Engineer: The target is the aromatic-ring-hydroxylating dioxygenase subunit beta.

Target sequence: MIKREIAEDFLYMEARLIDQRKFCDWLELFTKDGIYWLPINENSKPKDHLSLIYDDDLRRRERIRRLELSPPSQAPFSSTLHVVSNVEVEAGDDDHDVVLHSVQMVYEIRGGDDRQFELGDARIFAARAEHRLRLHDTNWKIVLKRMVLLNRHIPIPNLTFII

Starting minibinder sequence: EEEYWIMLNANKNPDDDDAEPPVLRFLLYIGDDNITVTVEFDKHGRVVSVEVESETDVEYEVEVEYLDDDDDSITVMIILTPKRVR

Predicted structure:
């Protein structure tokens, strides 16, 4: 049984891990069969032709590896700040399952140089988020993280970060 | 080595194979350049074409790679490398 306060703490912790680039810790939040999914739109299904992201464990790790490659030729990396709000808790199939709904806004800039070299304007990504969690021992783990972007009417800014 | 990449998922066996898969447009910022990458897919989720429009008229080498995830899905990598002009 999860209260909204605990659900919020989980989502805030996930956001902190991502924004601090603690990607190994973020990967460990998922179950072995967990899915990180950004569908094209709200009505998309897993069996549709395309998803912006549909990562199982192998592909989440591959995405992280590519984001952490640091030859200078692929710098600068994105810096992000996640704002999590409108958290709602929905009961799952039993006491070991829960579904979290939230609205997230992610501010993103490219580059982080103390010399203040500017590489573009901040971008804002808004999404409705669904986190399906399962209790493993004493820790909640992500079985599904589903993010539906608001920004689907314009060219998709390439996602060089974790949303 | 200056590689830029788009990494997305395609379904090999979509439930509605009569639906047209979308043409997707991605915006990438590469140095001083803004580029738009337009990707066409066939009904099985494989890439038919990739067009790159550069605001600074830089040419890009385009490579498409498929990473098999399982029987039903693949990961599509679209890799862009600026061509050297000398």

Analyst: All structures and effects on binding here are computed predictions, not measurements.

Engineer: The first trial changes binder Leu8 to Ser, in strand 1. Is that positive, negative or null for affinity?

Analyst: Positive, by prediction, so it is kept. Leucine rests against target Leu52, whereas serine, in a shifted pose, hydrogen bonds to target Asp55, Arg63 and the backbone of Tyr54. A small polar side chain may let this strand settle closer to the target's strand, although binder Trp5 loses its packing.

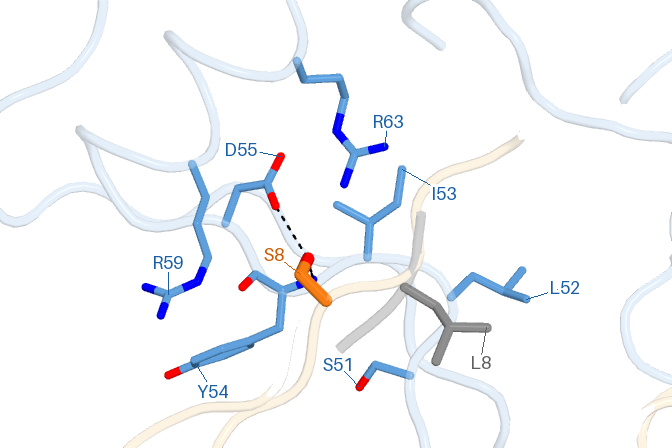
Binder Leu8 to Ser near target Leu52, Tyr54, Asp55 and Arg63, with the old side chain gray, the new one orange and target residues blue. Here and below, any dashes link polar atoms that lie close in one sampled model; some don't hold up in repeat predictions, and the text doesn't count them.

Engineer: How would the binder edits Glu3 to Leu, Tyr4 to Glu, Ala10 to Glu and Asp68 to Ala change the interaction?

Analyst: They are predicted to weaken it greatly, and are dropped. No reliable pose emerges, so the new contacts are unknown. Removing the acids that pair with target Arg110 and Arg59 could hurt, as could adding charge where binder Ala10 meets target Pro46 and Tyr54.

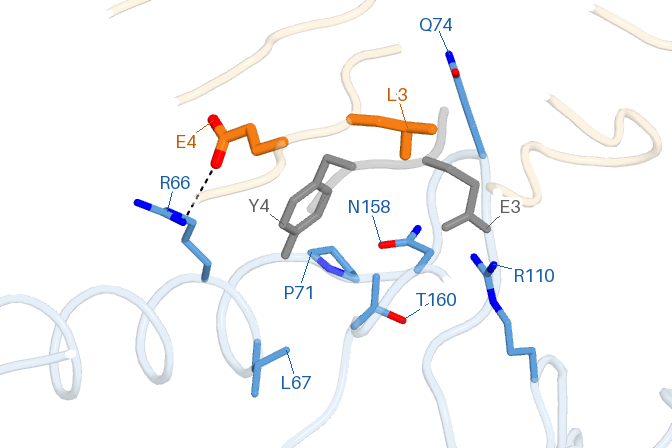
Binder Tyr4 to Glu and Glu3 to Leu, near target Gln74, Arg110 and Asn158.

Engineer: Will the target be bound less tightly after binder Asn11 to Pro and Asp71 to Glu?

Analyst: No, more tightly in the model, and both carry forward. In strand 1, asparagine only grazes target Lys47, while proline lies along the target loop from Lys47 to Leu50, perhaps because its rigid ring fits there. The pose shifts, and binder Trp5 regains its packing. Binder position 71 has no lasting contact either way, though the two effects aren't separated.

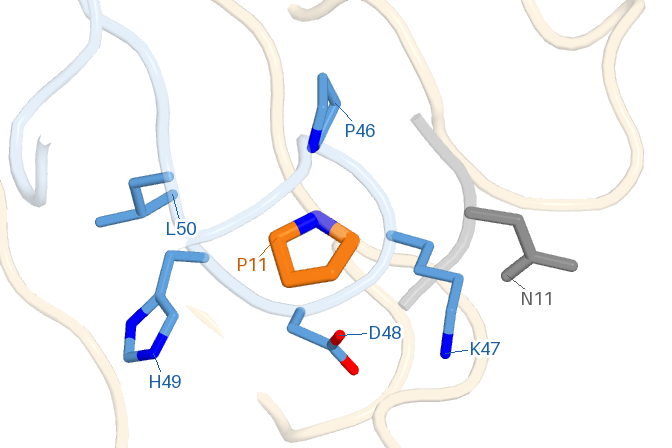
Binder Asn11 to Pro beside target Lys47 to Leu50, with the old binder laid onto the new pose.

Engineer: With Glu2 to Leu in its opening loop, does the binder hold on more tightly?

Analyst: Seemingly not; its predicted grip loosens, so glutamate stays. Glutamate brushes target Ser73 and Ala75, and leucine merely brushes target Pro72. Elsewhere, binder Leu67 leaves target Leu58. These small changes don't clearly explain the loss.

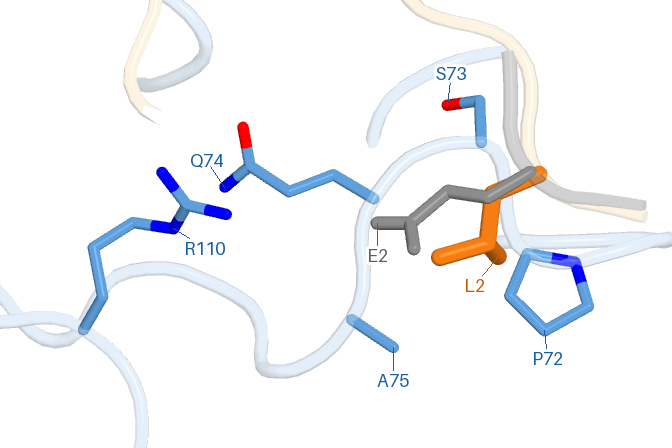
Binder Glu2 to Leu near target Pro72, Ser73 and Ala75.

Engineer: Is a binder with Glu2 to Gly, Met7 to Leu, Pro14 to Phe and Leu67 to Glu stronger than the best design so far?

Analyst: No, it is computed to be far weaker. In strand 1, binder Met7 spans Arg59, Glu62 and Arg63 on a target helix, while the shorter, branched leucine reaches only Arg63. Binder Phe14 finds target Leu50, and binder Glu67 pairs with target Arg59. Lost helix coverage may matter, but no edit can be singled out.

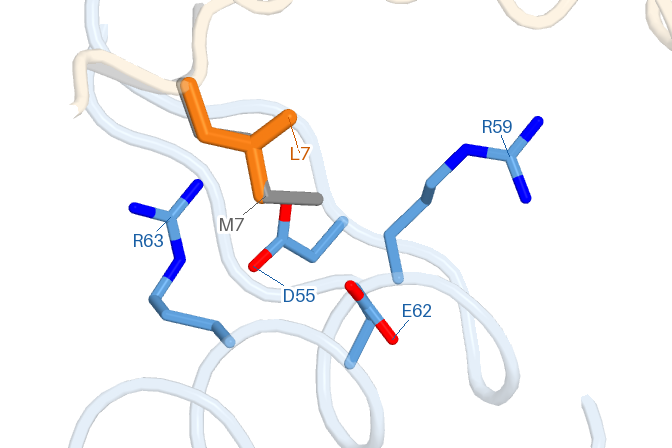
Binder Met7 to Leu near target Arg59, Glu62 and Arg63.

Engineer: Rate binder Pro11 to Leu as positive, negative or null for affinity.

Analyst: Strongly negative, by prediction. Leucine still touches target Asp48 and His49 but gives up Lys47 and Leu50, and binder Trp5, Ser8 and Asp15 each lose a contact. This lone edit suggests that proline's shape or backbone restraint matters more than simple hydrophobicity.

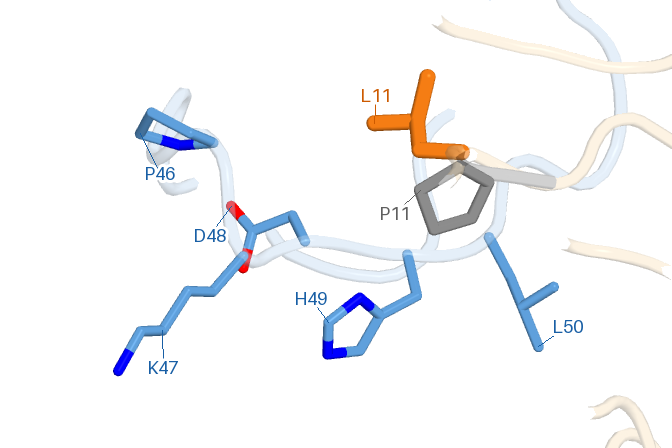
Binder Pro11 to Leu beside target Lys47, Asp48, His49 and Leu50.

Engineer: How would Phe26 to Leu, in the binder's strand 2, change the interaction?

Analyst: It isn't expected to change it, and phenylalanine stays. The ring leans on target Leu52, while leucine leans on target Ile156 instead. One nonpolar contact plausibly substitutes for another, even as neighboring packing rearranges.

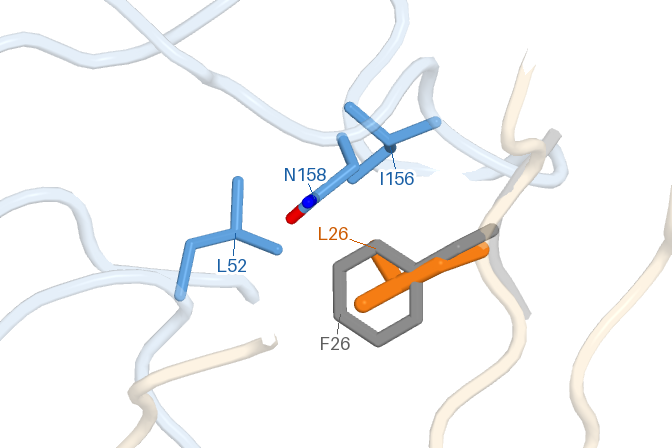
Binder Phe26 to Leu near target Leu52, Ile156 and Asn158.

Engineer: Will the target be bound less tightly after binder Ser8 to Asp and Asp15 to Ala?

Analyst: Yes, far less tightly, as modelled. Binder Asp8 still touches target Leu52 but lacks serine's hydrogen bond to its backbone, and loop residue Ala15 cannot form the salt bridge to target Lys47. Replacing a hydroxyl with a charge beside the target's strand could be costly, though either edit may contribute.

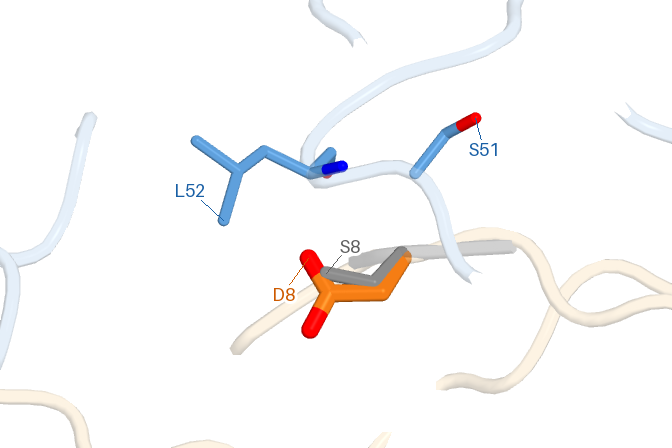
Binder Ser8 to Asp beside target Ser51 and Leu52.

Engineer: Does the binder hold on more tightly with Pro14 to Ile, in a loop, and Leu67 to Glu, in strand 5?

Analyst: Seemingly not; its modelled grip stays similar, and neither is kept. Isoleucine loses proline's faint contacts. Glutamate keeps the backbone hydrogen bond to target Arg59 without leucine's packing on Leu58 and Arg59. Binder Asp15 also loses its salt bridge, which hints that Ser8 to Asp is the costlier edit in the previous trial.

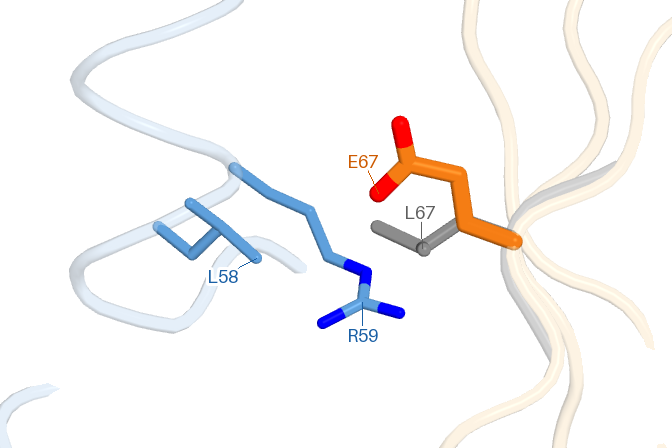
Binder Leu67 to Glu near target Leu58 and Arg59.

Engineer: Do Asn9 to Trp and Asn13 to Lys make a stronger binder than the best design so far?

Analyst: No, a much weaker one, by prediction. In strand 1, tryptophan retains asparagine's contacts with target Ser51 and Tyr54 and adds Pro46, while the loop lysine engages target Asp48. However, binder Ser8 loses its hydrogen bond to target Leu52. The added bulk may unseat the strand, but the new contacts alone don't explain the drop.

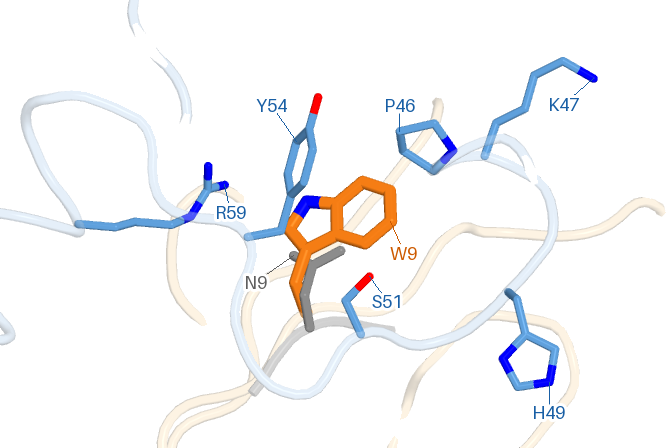
Binder Asn9 to Trp near target Pro46, Ser51 and Tyr54.

Engineer: How do you rate binder Glu3 to His, Ser8 to Ala, Arg25 to Tyr and Asp72 to His for affinity?

Analyst: Very negative, the predictions say. Alanine has no hydroxyl to bond with the backbone of target Leu52, and tyrosine, in strand 2, loses arginine's backbone pairing with target Ile156. The histidines still touch target Ser73 and Lys47, though the backbone bond to Ser73 goes. Several anchors loosen together, so the blame can't be assigned.

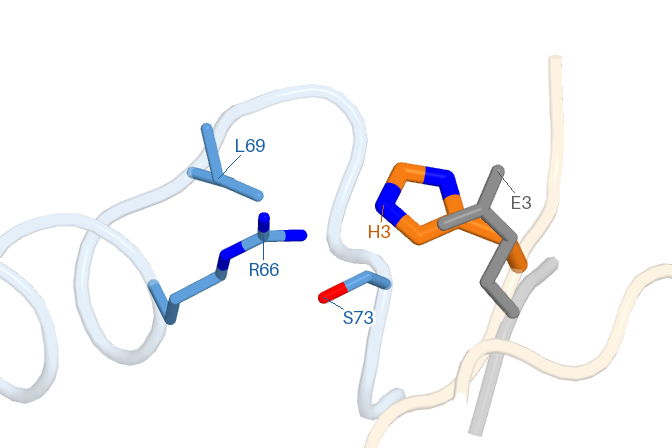
Binder Glu3 to His near target Arg66, Leu69 and Ser73.

Engineer: What would binder Glu2 to Gln, Pro11 to Val, Asp69 to Glu and Ile79 to Thr do to the interaction?

Analyst: They are expected to weaken it sharply. Valine, like leucine earlier, misses proline's contact with target Leu50. Binder Glu69 loses aspartate's salt bridge to target Arg59 despite having the same charge. Either could matter, while the other edited positions have only faint contacts to lose.

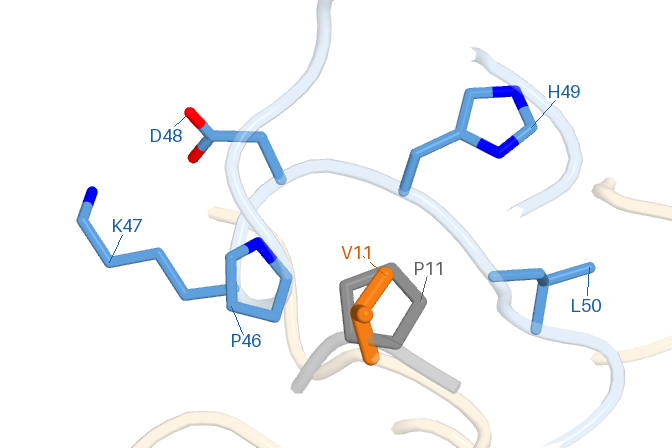
Binder Pro11 to Val beside target Lys47, Asp48, His49 and Leu50.

Engineer: Will the target be bound less tightly after binder Glu3 to Met?

Analyst: No, about equally tightly in the model, so glutamate remains. Its backbone hydrogen bond with target Ser73 gives way to glancing contact with Ser73 and Gln74. That bond from the binder's opening loop appears dispensable.

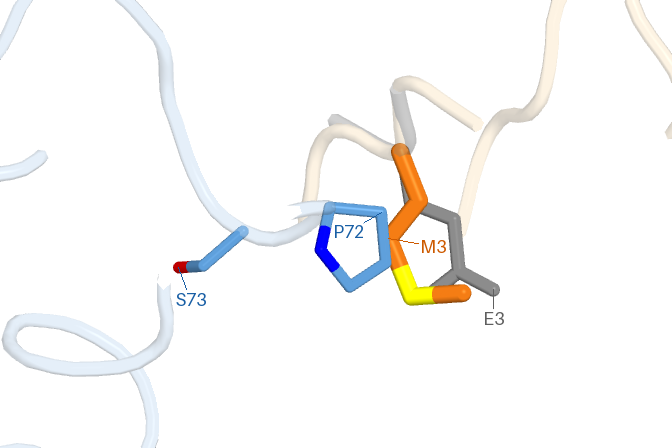
Binder Glu3 to Met near target Pro72 and Ser73.

Engineer: Does a binder with Glu3 to Gln, Asn9 to Thr, Pro22 to Arg and Asp69 to Val hold on more tightly?

Analyst: Apparently not; the computed grip is similar, and none is adopted. Threonine preserves the backbone pairing with target Ser51 and adds a hydrogen bond to Tyr54, while arginine takes over proline's contact with target Leu50. Valine trades the salt bridge to target Arg59 for packing on Leu58, but binder Asp70 picks up that bridge, possibly compensating.

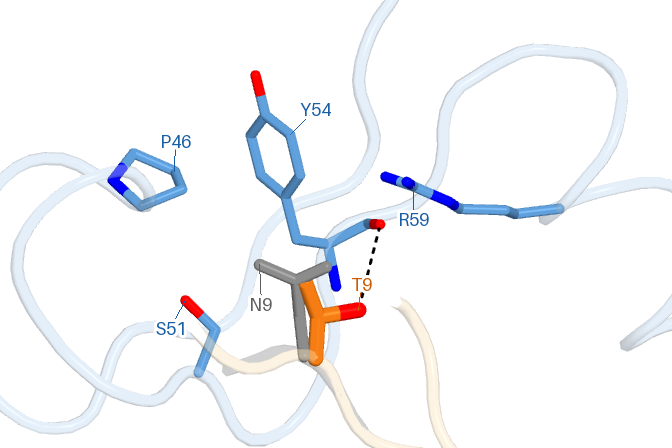
Binder Asn9 to Thr near target Ser51 and Tyr54.

Engineer: Is a binder with Glu2 to Ala, Arg25 to Lys, Leu27 to Tyr and Phe41 to Tyr stronger than the best design so far?

Analyst: No, it is predicted to be weaker. Binder Lys25 and Tyr41 preserve the old contacts, and Ala2 meets target Pro72. Binder Tyr27 keeps strand 2's backbone bonds but loses leucine's packing against target Ile156 and Pro157. The larger ring may fit poorly, though binder Ser8 also loses its hydrogen bond and no edit is isolated.

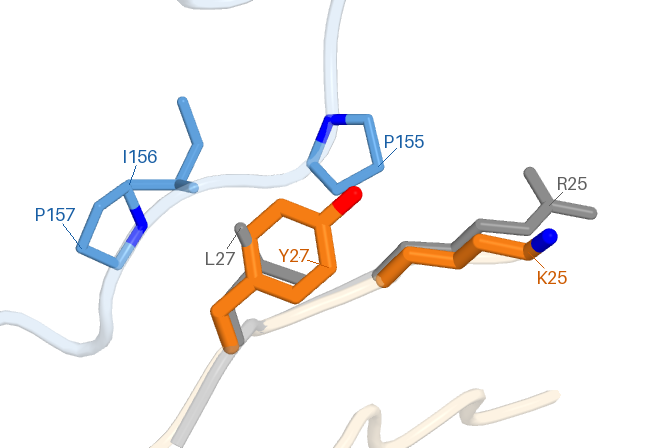
Binder Leu27 to Tyr and Arg25 to Lys, along target Pro155, Ile156 and Pro157.

Engineer: Is binder Leu28 to Gln, in strand 2, positive, negative or null for affinity?

Analyst: Null, by prediction, so leucine stays. Packing against target Asn158 becomes a hydrogen bond to it, as suits two amides. That gain may offset the packing that binder Pro11, Leu24 and Leu27 lose.

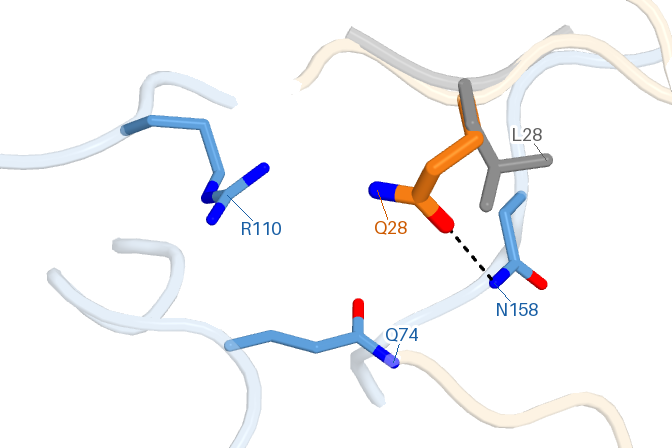
Binder Leu28 to Gln near target Gln74, Arg110 and Asn158.

Engineer: How would binder Glu1 to Gly, Tyr4 to Asp, Leu28 to Met and Met77 to Phe change the interaction?

Analyst: They are predicted to strengthen it, and all are kept. Where glutamate has no lasting contact, glycine forms backbone bonds with target Pro72 and Ala75, perhaps through its flexibility. Tyrosine only skims target Ser73 and Gln74, whereas aspartate hydrogen bonds to Asn158 and Thr160. Binder Met28 and Phe77 maintain the packing on target Asn158 and Arg66, respectively. The new bonds are a plausible cause, but the credit belongs to the set.

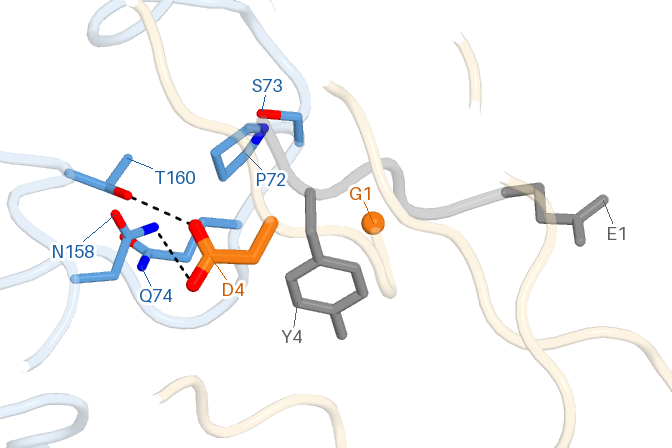
Binder Tyr4 to Asp and Glu1 to Gly, near target Pro72, Asn158 and Thr160.

Engineer: Which design is best overall?

Analyst: This last one, with a confidently modelled interface and far better predicted binding than the start. It carries Glu1 to Gly, Tyr4 to Asp, Leu8 to Ser, Asn11 to Pro, Leu28 to Met, Asp71 to Glu and Met77 to Phe.

Final sequence: GEEDWIMSNAPKNPDDDDAEPPVLRFLMYIGDDNITVTVEFDKHGRVVSVEVESETDVEYEVEVEYLDDDEDSITVFIILTPKRVR

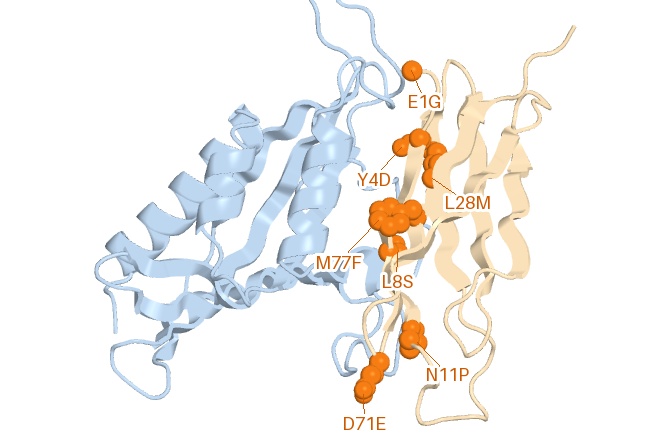
The whole final complex, with the target pale blue, the binder pale orange and side chains that differ from the start as orange spheres.

Engineer: What does this target want from a binder?

Analyst: The predictions favor backbone pairing at two sites: binder position 9 with target Ser51, and binder positions 25 and 27 with target Ile156 and Asn158. The clearest side chain preferences are a small hydroxyl at binder position 8, beside target Leu52, and proline at binder position 11, against the target loop from Lys47 to Leu50.

The favored design also lays large nonpolar side chains, binder Trp5, Met7 and Phe77, along the target helix from Arg59 to Leu67, with acids near its arginines. Glycine at binder position 1 and aspartate at 4 are supported only as part of a group, while positions 3, 26 and 28 tolerate some change.

On the binder, the predictions argue against leucine at 2, 8 or 11. Less certainly, since these come with other edits, they discourage alanine or aspartate at 8, leucine at 7, and bulky aromatics at 9 or 27.